Client: What surface does this 65-residue minibinder cover? Its target is the crossover junction endodeoxyribonuclease RuvC from Candidatus Acetothermia bacterium.

Target: MRVLGVDPGLAACGYGVVEESGEGLRPLACGTVRTSSQAPLPSRLGKIYRELHRVVEEYEPDAVAVEEVYLARNAPSAMLTAQVVGVIKLLAEGRALKSYAPREIKKWITGSGSAPKDQMLRMMEHLLSTQDLASDHAADALAVAVCALFDEGR

Starting binder: MSVYEQFNNLLEEAIDALEAGASAKDIKRSLKKIKKALDKEKEATGMQKRVIYAYIRAIRRGADQ

Modelled complex:
């Protein structure tokens, strides 16, 4: 089973593809789509769509999982992030779509919603059998994908 | 502290030991104890068990390196 996880953001949108097999969990791809604050909003959303669409075409995930935007719902940044989430939901057409709260993702990975970020990254490295997981949007997106792989309602 | 948090704390201790250079034999012994306790745990959900089993498998694989 294969999941595309997304850490949505207009300036930086993280993505990660994780595959579950009999051998365990394996990251197939990850990265960050970056857009310039000086570019028009339609161009920024279009870039995110095109780059993530290429990932979906190449890896053919069974599900798309996205981090929910619910903190500071009326803040300008949350409203822009919600537009990115809309683009990501469009990419999930014909596939399962999952959404997870940020603190829930951390709690599933580490057992605690208050765990430090470096603790989450260290645990993710062991879970994915990798050693060089950086603290970035791609790592957060991999965590979203892992959470969705464990969810019974995939 | 929830049952799930308790198991994740035990897994973190195993990870700490692995990174500190504990022997593969000692790590595997600790993981066997955690697995047996989890198998008997009636309050853990299916998702919680799957997460913990995935960690046990991954840590065991790391100890073999």
């Amino acid at each position: 089973m294969r999941v595309l996880g997304v850490d949505p953001g207009l300036a930086a949108c993280g993505y990660g593809v994780v595959e579950e097999s009999g051998e365990g969990l394996r990251p197939l791809a990850c990265g960050t789509v970056r857009t310039s604050s000086q570019a028009p909003l339609p161009s920024r959303l279009g870039k995110i769509y095109r780059e993530l669409h290429r990932v979906v075409e190449e890896y053919e995930p069974d599900a798309v999982a996205v981090e929910e935007v619910y903190l500071a719902r009326n803040a300008p940044s949350a409203m822009l992030t919600a537009q990115v989430v809309g683009v990501i939901k469009l990419l999930a057409e014909g596939r399962a779509l999952k959404s997870y709260a940020p603190r829930e993702i951390k709690k599933w990975i580490t057992g605690s919603g208050s765990a430090p970020k470096d603790q989450m990254l260290r645990m993710m490295e062991h879970l994915l059998s990798t050693q060089d997981l950086a603290s970035d949007h791609a790592a957060d997106a991999l965590a979203v994908a892992v959470c969705a792989l464990f969810d019974e309602g995939r | 502290m929830s049952v799930y948090e308790q198991f994740n704390n035990l897994l973190e201790e195993a990870i700490d030991a692995l990174e500190a250079g504990a022997s593969a034999k000692d790590i595997k012994r600790s993981l066997k104890k955690i697995k047996k306790a989890l198998d008997k745990e009636k309050e853990a959900t299916g998702m919680q068990k799957r997460v913990i089993y995935a960690y046990i498998r991954a840590i065991r694989r790391g100890a073999d390196q």

Consultant: It covers a mostly helical patch and the adjoining loops. Binder helix 1 lies along the target's G111, Q119, R122 and H126. Helix 3 meets the target's hydrophobic W108, M123, L127 and F150, with acidic E20 and D151 nearby. All the structures and binding effects we discuss are computed, and none is measured.

Client: What does R50→H do to the binder's predicted affinity?

Consultant: It lowers it. In helix 3, R50 forms a salt bridge with the target's E20 and hydrogen bonds to its backbone at L149 and F150. With histidine, the binder has no reliable modelled position, probably because this shorter, mostly neutral side chain cannot replace those links. The starting design remains the incumbent, meaning the best so far, on which each step builds.

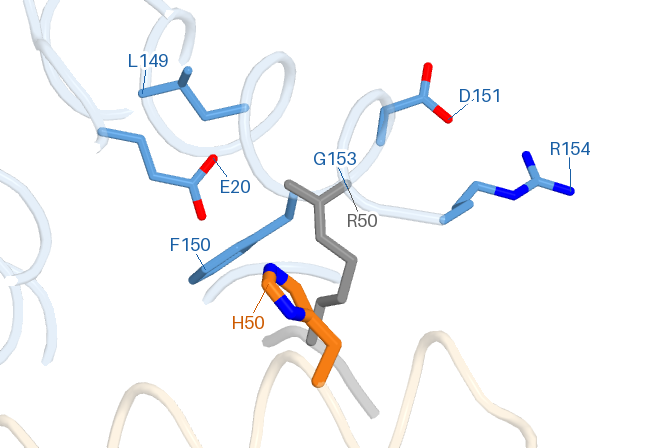
R50→H, with the old side chain gray, the new one orange, and target residues including E20, L149 and F150 blue. These views use one predicted model apiece and draw its polar contacts as dashes; some don't hold up in repeat predictions, and the text doesn't count them.

Client: True or false: I15→M strengthens binding in the model.

Consultant: False; predicted binding is essentially unchanged. In helix 1, I15 rests against the target's H126, and methionine reaches its R122 as well. Other contacts lapse, including the salt bridge from binder E12 to R122, so gains and losses may cancel. I15 stays.

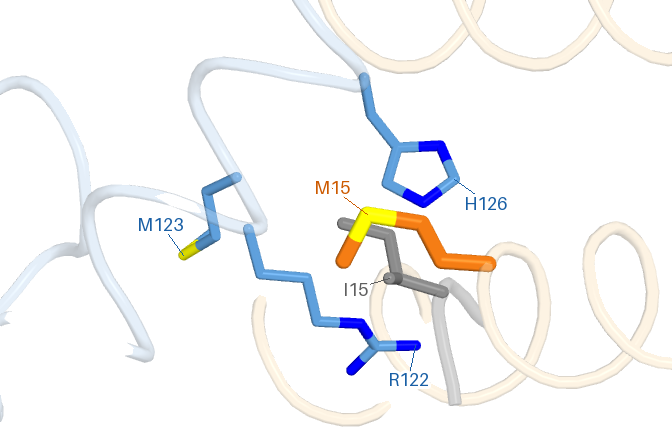
I15→M beside target residues R122, M123 and H126.

Client: For M47→E, which way does binding move, if at all?

Consultant: Neither way, by prediction. In helix 3, M47 touches the target's W108, F150 and D151. Glutamate keeps the W108 contact but brings a negative charge near D151. A new salt bridge from binder R50 to target E152 may compensate. The mutation is not kept.

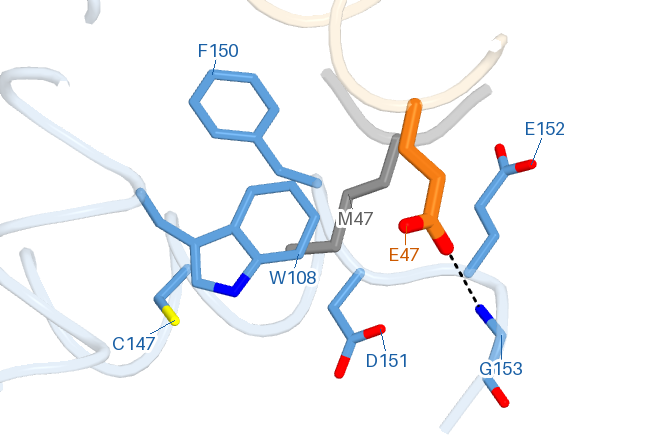
M47→E with target residues including W108, F150, D151 and E152.

Client: What does R50→V do to affinity?

Consultant: It lowers the predicted affinity, and no dependable complex emerges. Valine is short and nonpolar, so it presumably forfeits arginine's bonds to the target's E20 and backbone. The incumbent stands.

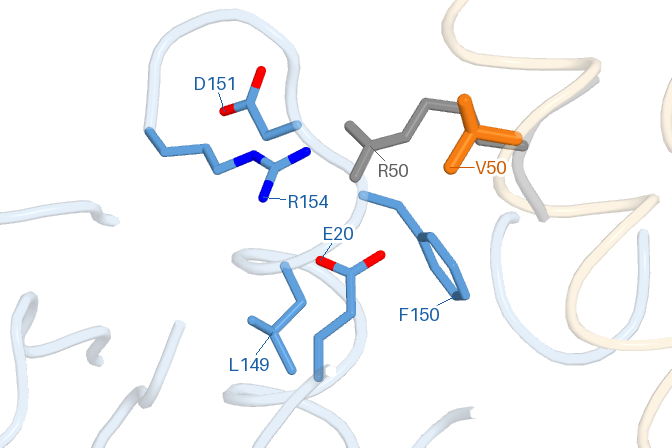
R50→V overlaid on the incumbent's pose, near target residues E20, L149 and F150.

Client: True or false: R50→S strengthens binding.

Consultant: False; computed binding gets weaker, and the binder's placement is uncertain. Serine can form hydrogen bonds, but like histidine and valine it lacks arginine's reach and steady positive charge. Together these steps suggest that polarity alone is insufficient here. R50 stays.

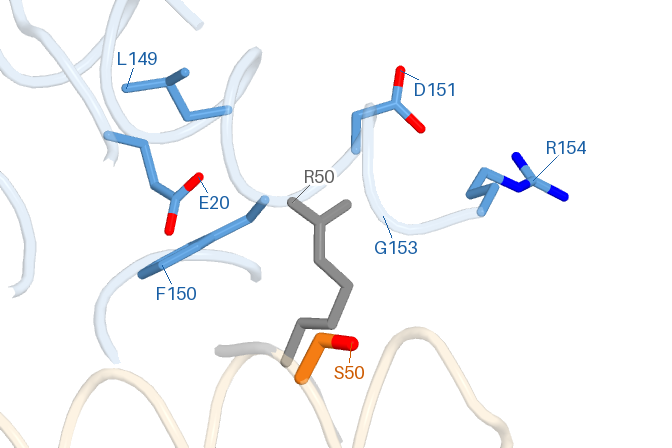
R50→S with target residues including E20, L149 and F150.

Client: For Y4→A, what is the direction of any change?

Consultant: There is no predicted shift. Early in helix 1, Y4 lies against the target's W108 and G111 and hydrogen bonds to the W108 backbone. Alanine retains only the G111 contact, so the ring seems to contribute less than its contacts imply. With nothing gained, Y4 remains.

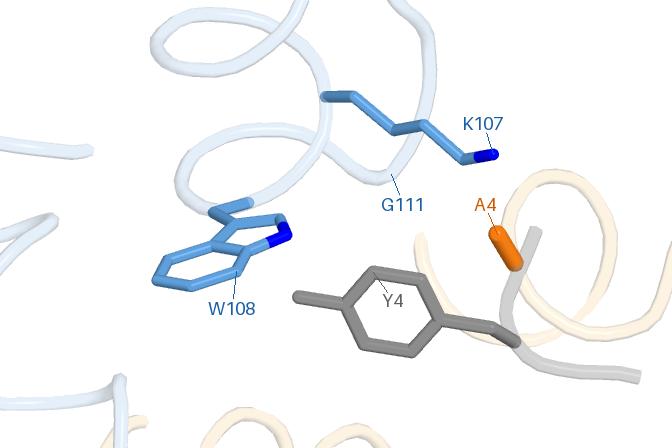
Y4→A beside target residues K107, W108 and G111.

Client: How does M47→F affect affinity?

Consultant: It is predicted to lower it. Methionine fits among the target's W108, F150 and D151, whereas the phenylalanine variant finds no convincing fit. Since glutamate is tolerated, the likely trouble is the rigid, bulky ring. The incumbent is unchanged.

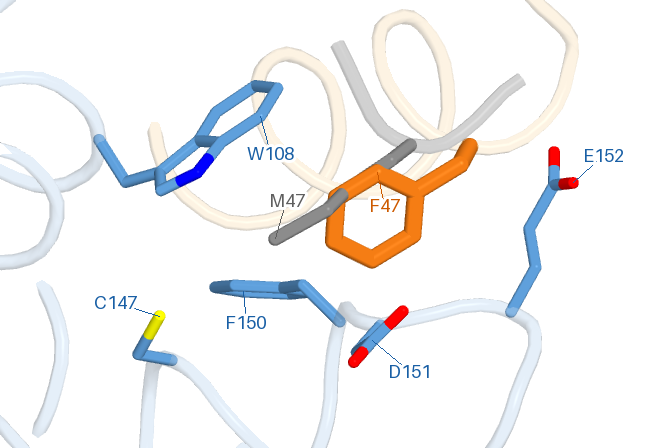
M47→F overlaid on the incumbent's pose, near target residues W108, F150 and D151.

Client: True or false: I15→W tightens binding.

Consultant: False; modelled binding weakens, with no trustworthy arrangement to inspect. Isoleucine and methionine both fit against the target's H126, so tryptophan may simply be too large for that space. I15 is retained.

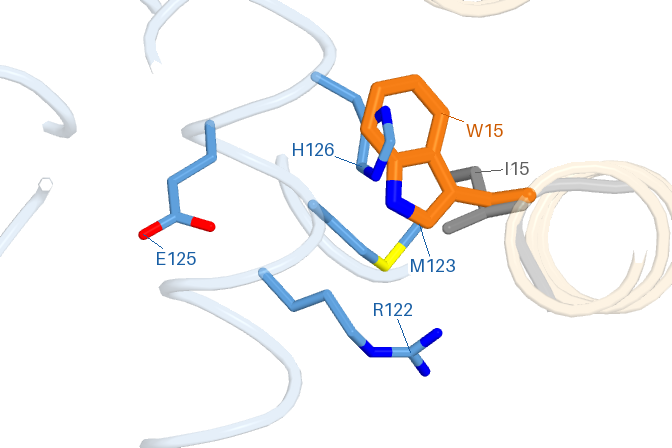
I15→W overlaid on the incumbent's pose, near target residues R122, M123, E125 and H126.

Client: Which way, if any, does Y55→L move binding?

Consultant: Downward: predicted binding deteriorates. From helix 3, Y55 nestles against the target's M123 and L127 and hydrogen bonds to its I109 backbone. The leucine variant cannot be placed with confidence. Leucine is hydrophobic too, but has neither the ring nor the hydroxyl, and either loss could matter. Y55 stays.

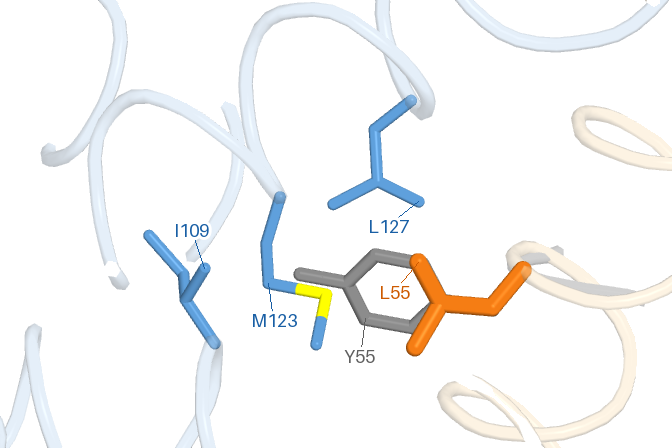
Y55→L beside target residues I109, M123 and L127.

Client: What does D16→L do to affinity?

Consultant: It raises predicted affinity greatly. In helix 1, D16 forms a salt bridge with the target's R122. Leucine leans against that arginine instead, and binder I15 gains contact with target R122 and M123. Exposed salt bridges often contribute little because water competes for the charges, so covering arginine's hydrocarbon stem may be worth more. This variant becomes the incumbent.

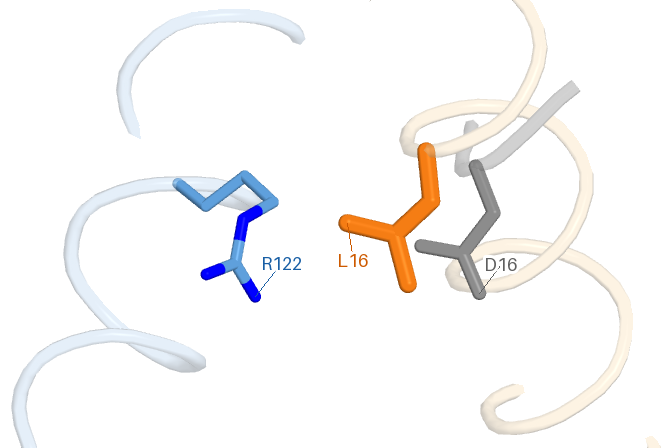
D16→L beside target residue R122.

Client: True or false: adding E12→Y strengthens binding.

Consultant: True, and the predicted gain is large. One helical turn from L16, E12 hydrogen bonds to the target's Q119 and pairs with its R122. Tyrosine gives up those bonds and lies across Q119, R122 and M123 of the target. A broad ring plausibly suits this surface better than a charge does. Y12 is carried forward with L16.

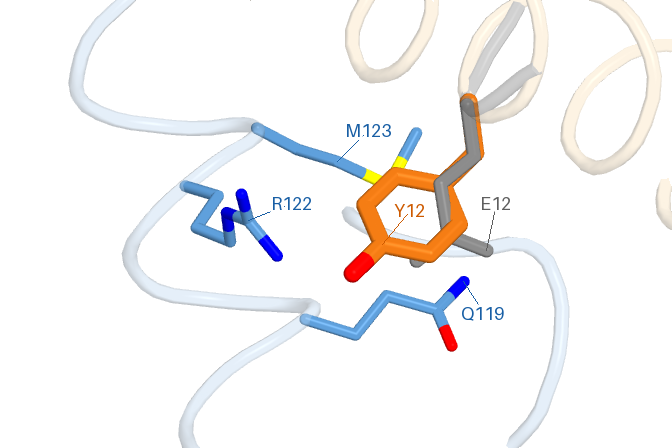
E12→Y beside target residues Q119, R122 and M123.

Client: For E19→R, which direction does binding take?

Consultant: It stays about level in the prediction. E19, further along helix 1, bridges to the target's R122 and hydrogen bonds to its H126, but sits near its acidic E125. Arginine pairs with E125 instead, loses the H126 bond and faces the positive R122. Either charge meets both attraction and repulsion, which may explain the tie. E19 stays.

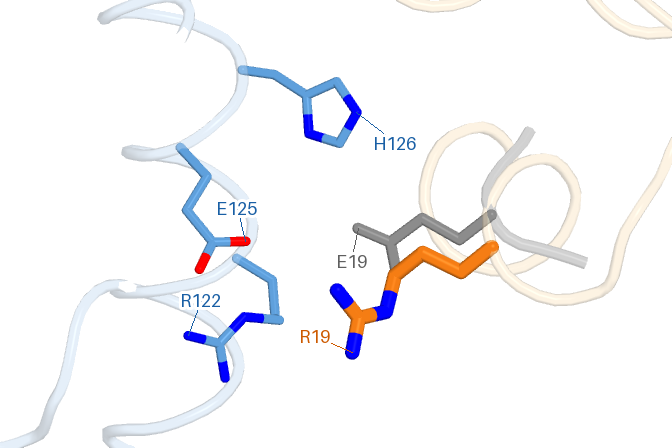
E19→R beside target residues R122, E125 and H126.

Client: What does M47→D do to affinity?

Consultant: It raises it, according to the model. In the incumbent, M47 touches the target's W108 and D151. Aspartate keeps W108 and adds hydrogen bonds to the target backbone at E152 and G153. Binder R50 also recovers its starting links to target E20, L149 and F150, which the incumbent lacks. These gains apparently outweigh the negative charges of target D151 and E152 close by. Glutamate brings no such benefit, albeit in an earlier design, so the shorter side chain may matter. D47 is kept.

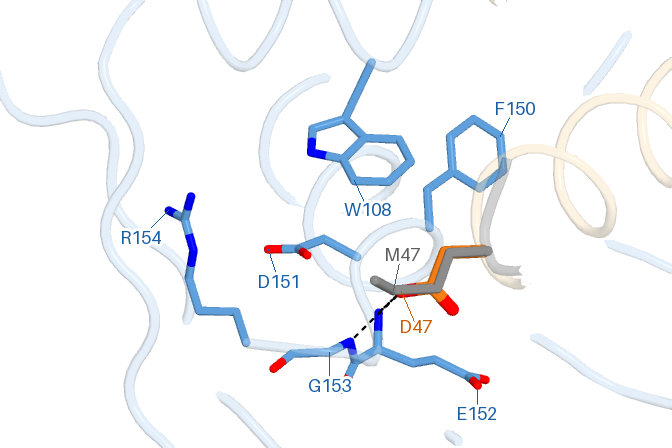
M47→D with target residues including W108, D151, E152 and G153.

Client: True or false: E19→H + V51→A strengthens binding.

Consultant: False; expected binding is much the same. Histidine keeps the hydrogen bond to target H126 while shedding both the attraction to R122 and the repulsion from E125. In helix 3, V51 touches the target's W108 and F150, and alanine reaches only F150. The effects of these mutations cannot be separated, and neither is kept.

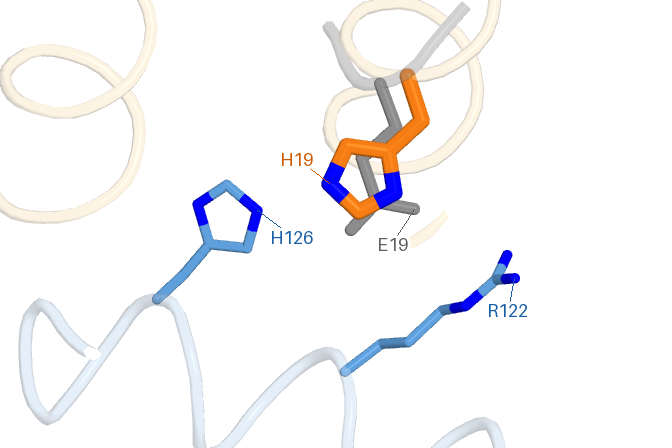
E19→H beside target residues R122 and H126.

Client: For V3→T, does binding move up, down or neither?

Consultant: Neither, as computed. At this position near the start of helix 1, neither valine nor threonine makes lasting contact with the target, which fits the outcome. V3 stays.

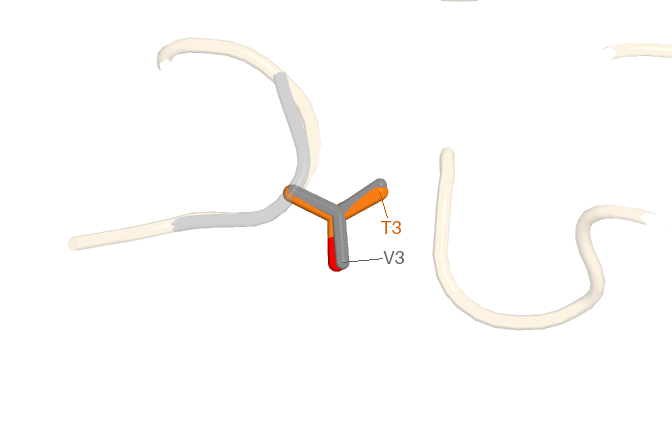
V3→T, with no target residue near enough to be drawn.

Client: What does N8→M + V51→L do to affinity?

Consultant: It raises predicted affinity. In helix 1, methionine touches the same target residues as asparagine does in the incumbent, T110, G111 and M123, but offers a more hydrophobic surface. In helix 3, leucine keeps the target's W108 and F150 and extends to its L127. Binder D47 and A54 also gain contact with F150. Fuller nonpolar packing is a plausible cause, though neither mutation can be credited alone. Both are kept.

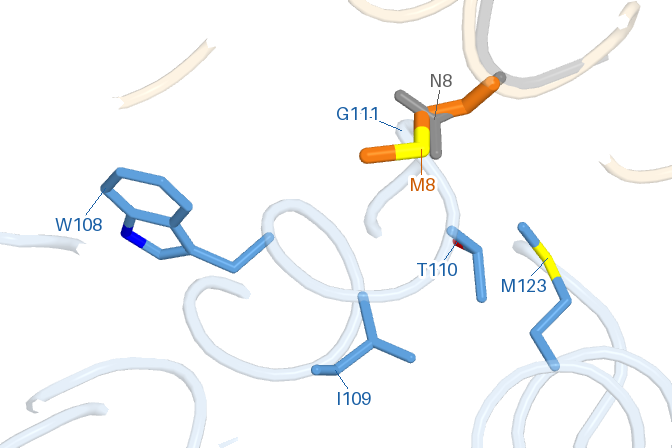
N8→M with target residues including T110, G111 and M123.

Client: Which design is best overall?

Consultant: The one carrying N8→M + E12→Y + D16→L + M47→D + V51→L. It is predicted to bind far better than the starting design, and its interface is modelled with confidence.

Its sequence: MSVYEQFMNLLYEAILALEAGASAKDIKRSLKKIKKALDKEKEATGDQKRLIYAYIRAIRRGADQ

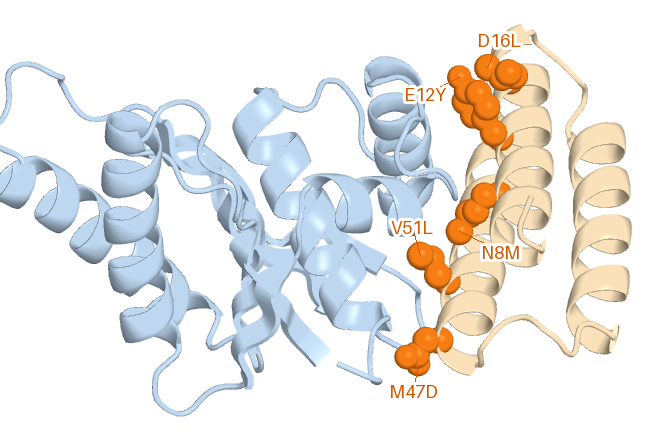
The whole complex, with the target pale blue, the binder pale orange and side chains that differ from the start as orange spheres.

Client: So what does this target want from a binder?

Consultant: On binder helix 1, the predictions favor packing over acidic side chains opposite the target's Q119, R122 and M123. Tyrosine at 12 and leucine at 16 bring the largest gains, although L16 has no steady target contact in the final model and may act indirectly. Position 15 suits a medium-sized hydrophobic residue, while 3, 4 and 19 tolerate the substitutions tried.

On helix 3, they favor arginine at 50 to reach the target's E20 and F150 backbone, tyrosine at 55 to combine packing with a hydrogen bond, and a short aspartate at 47 for the target's loop backbone at E152 and G153. Leucine at 51 and methionine at 8 are favored as a pair. They argue against bulky rings at 15 and 47, shorter replacements for R50, and trading Y55 for leucine.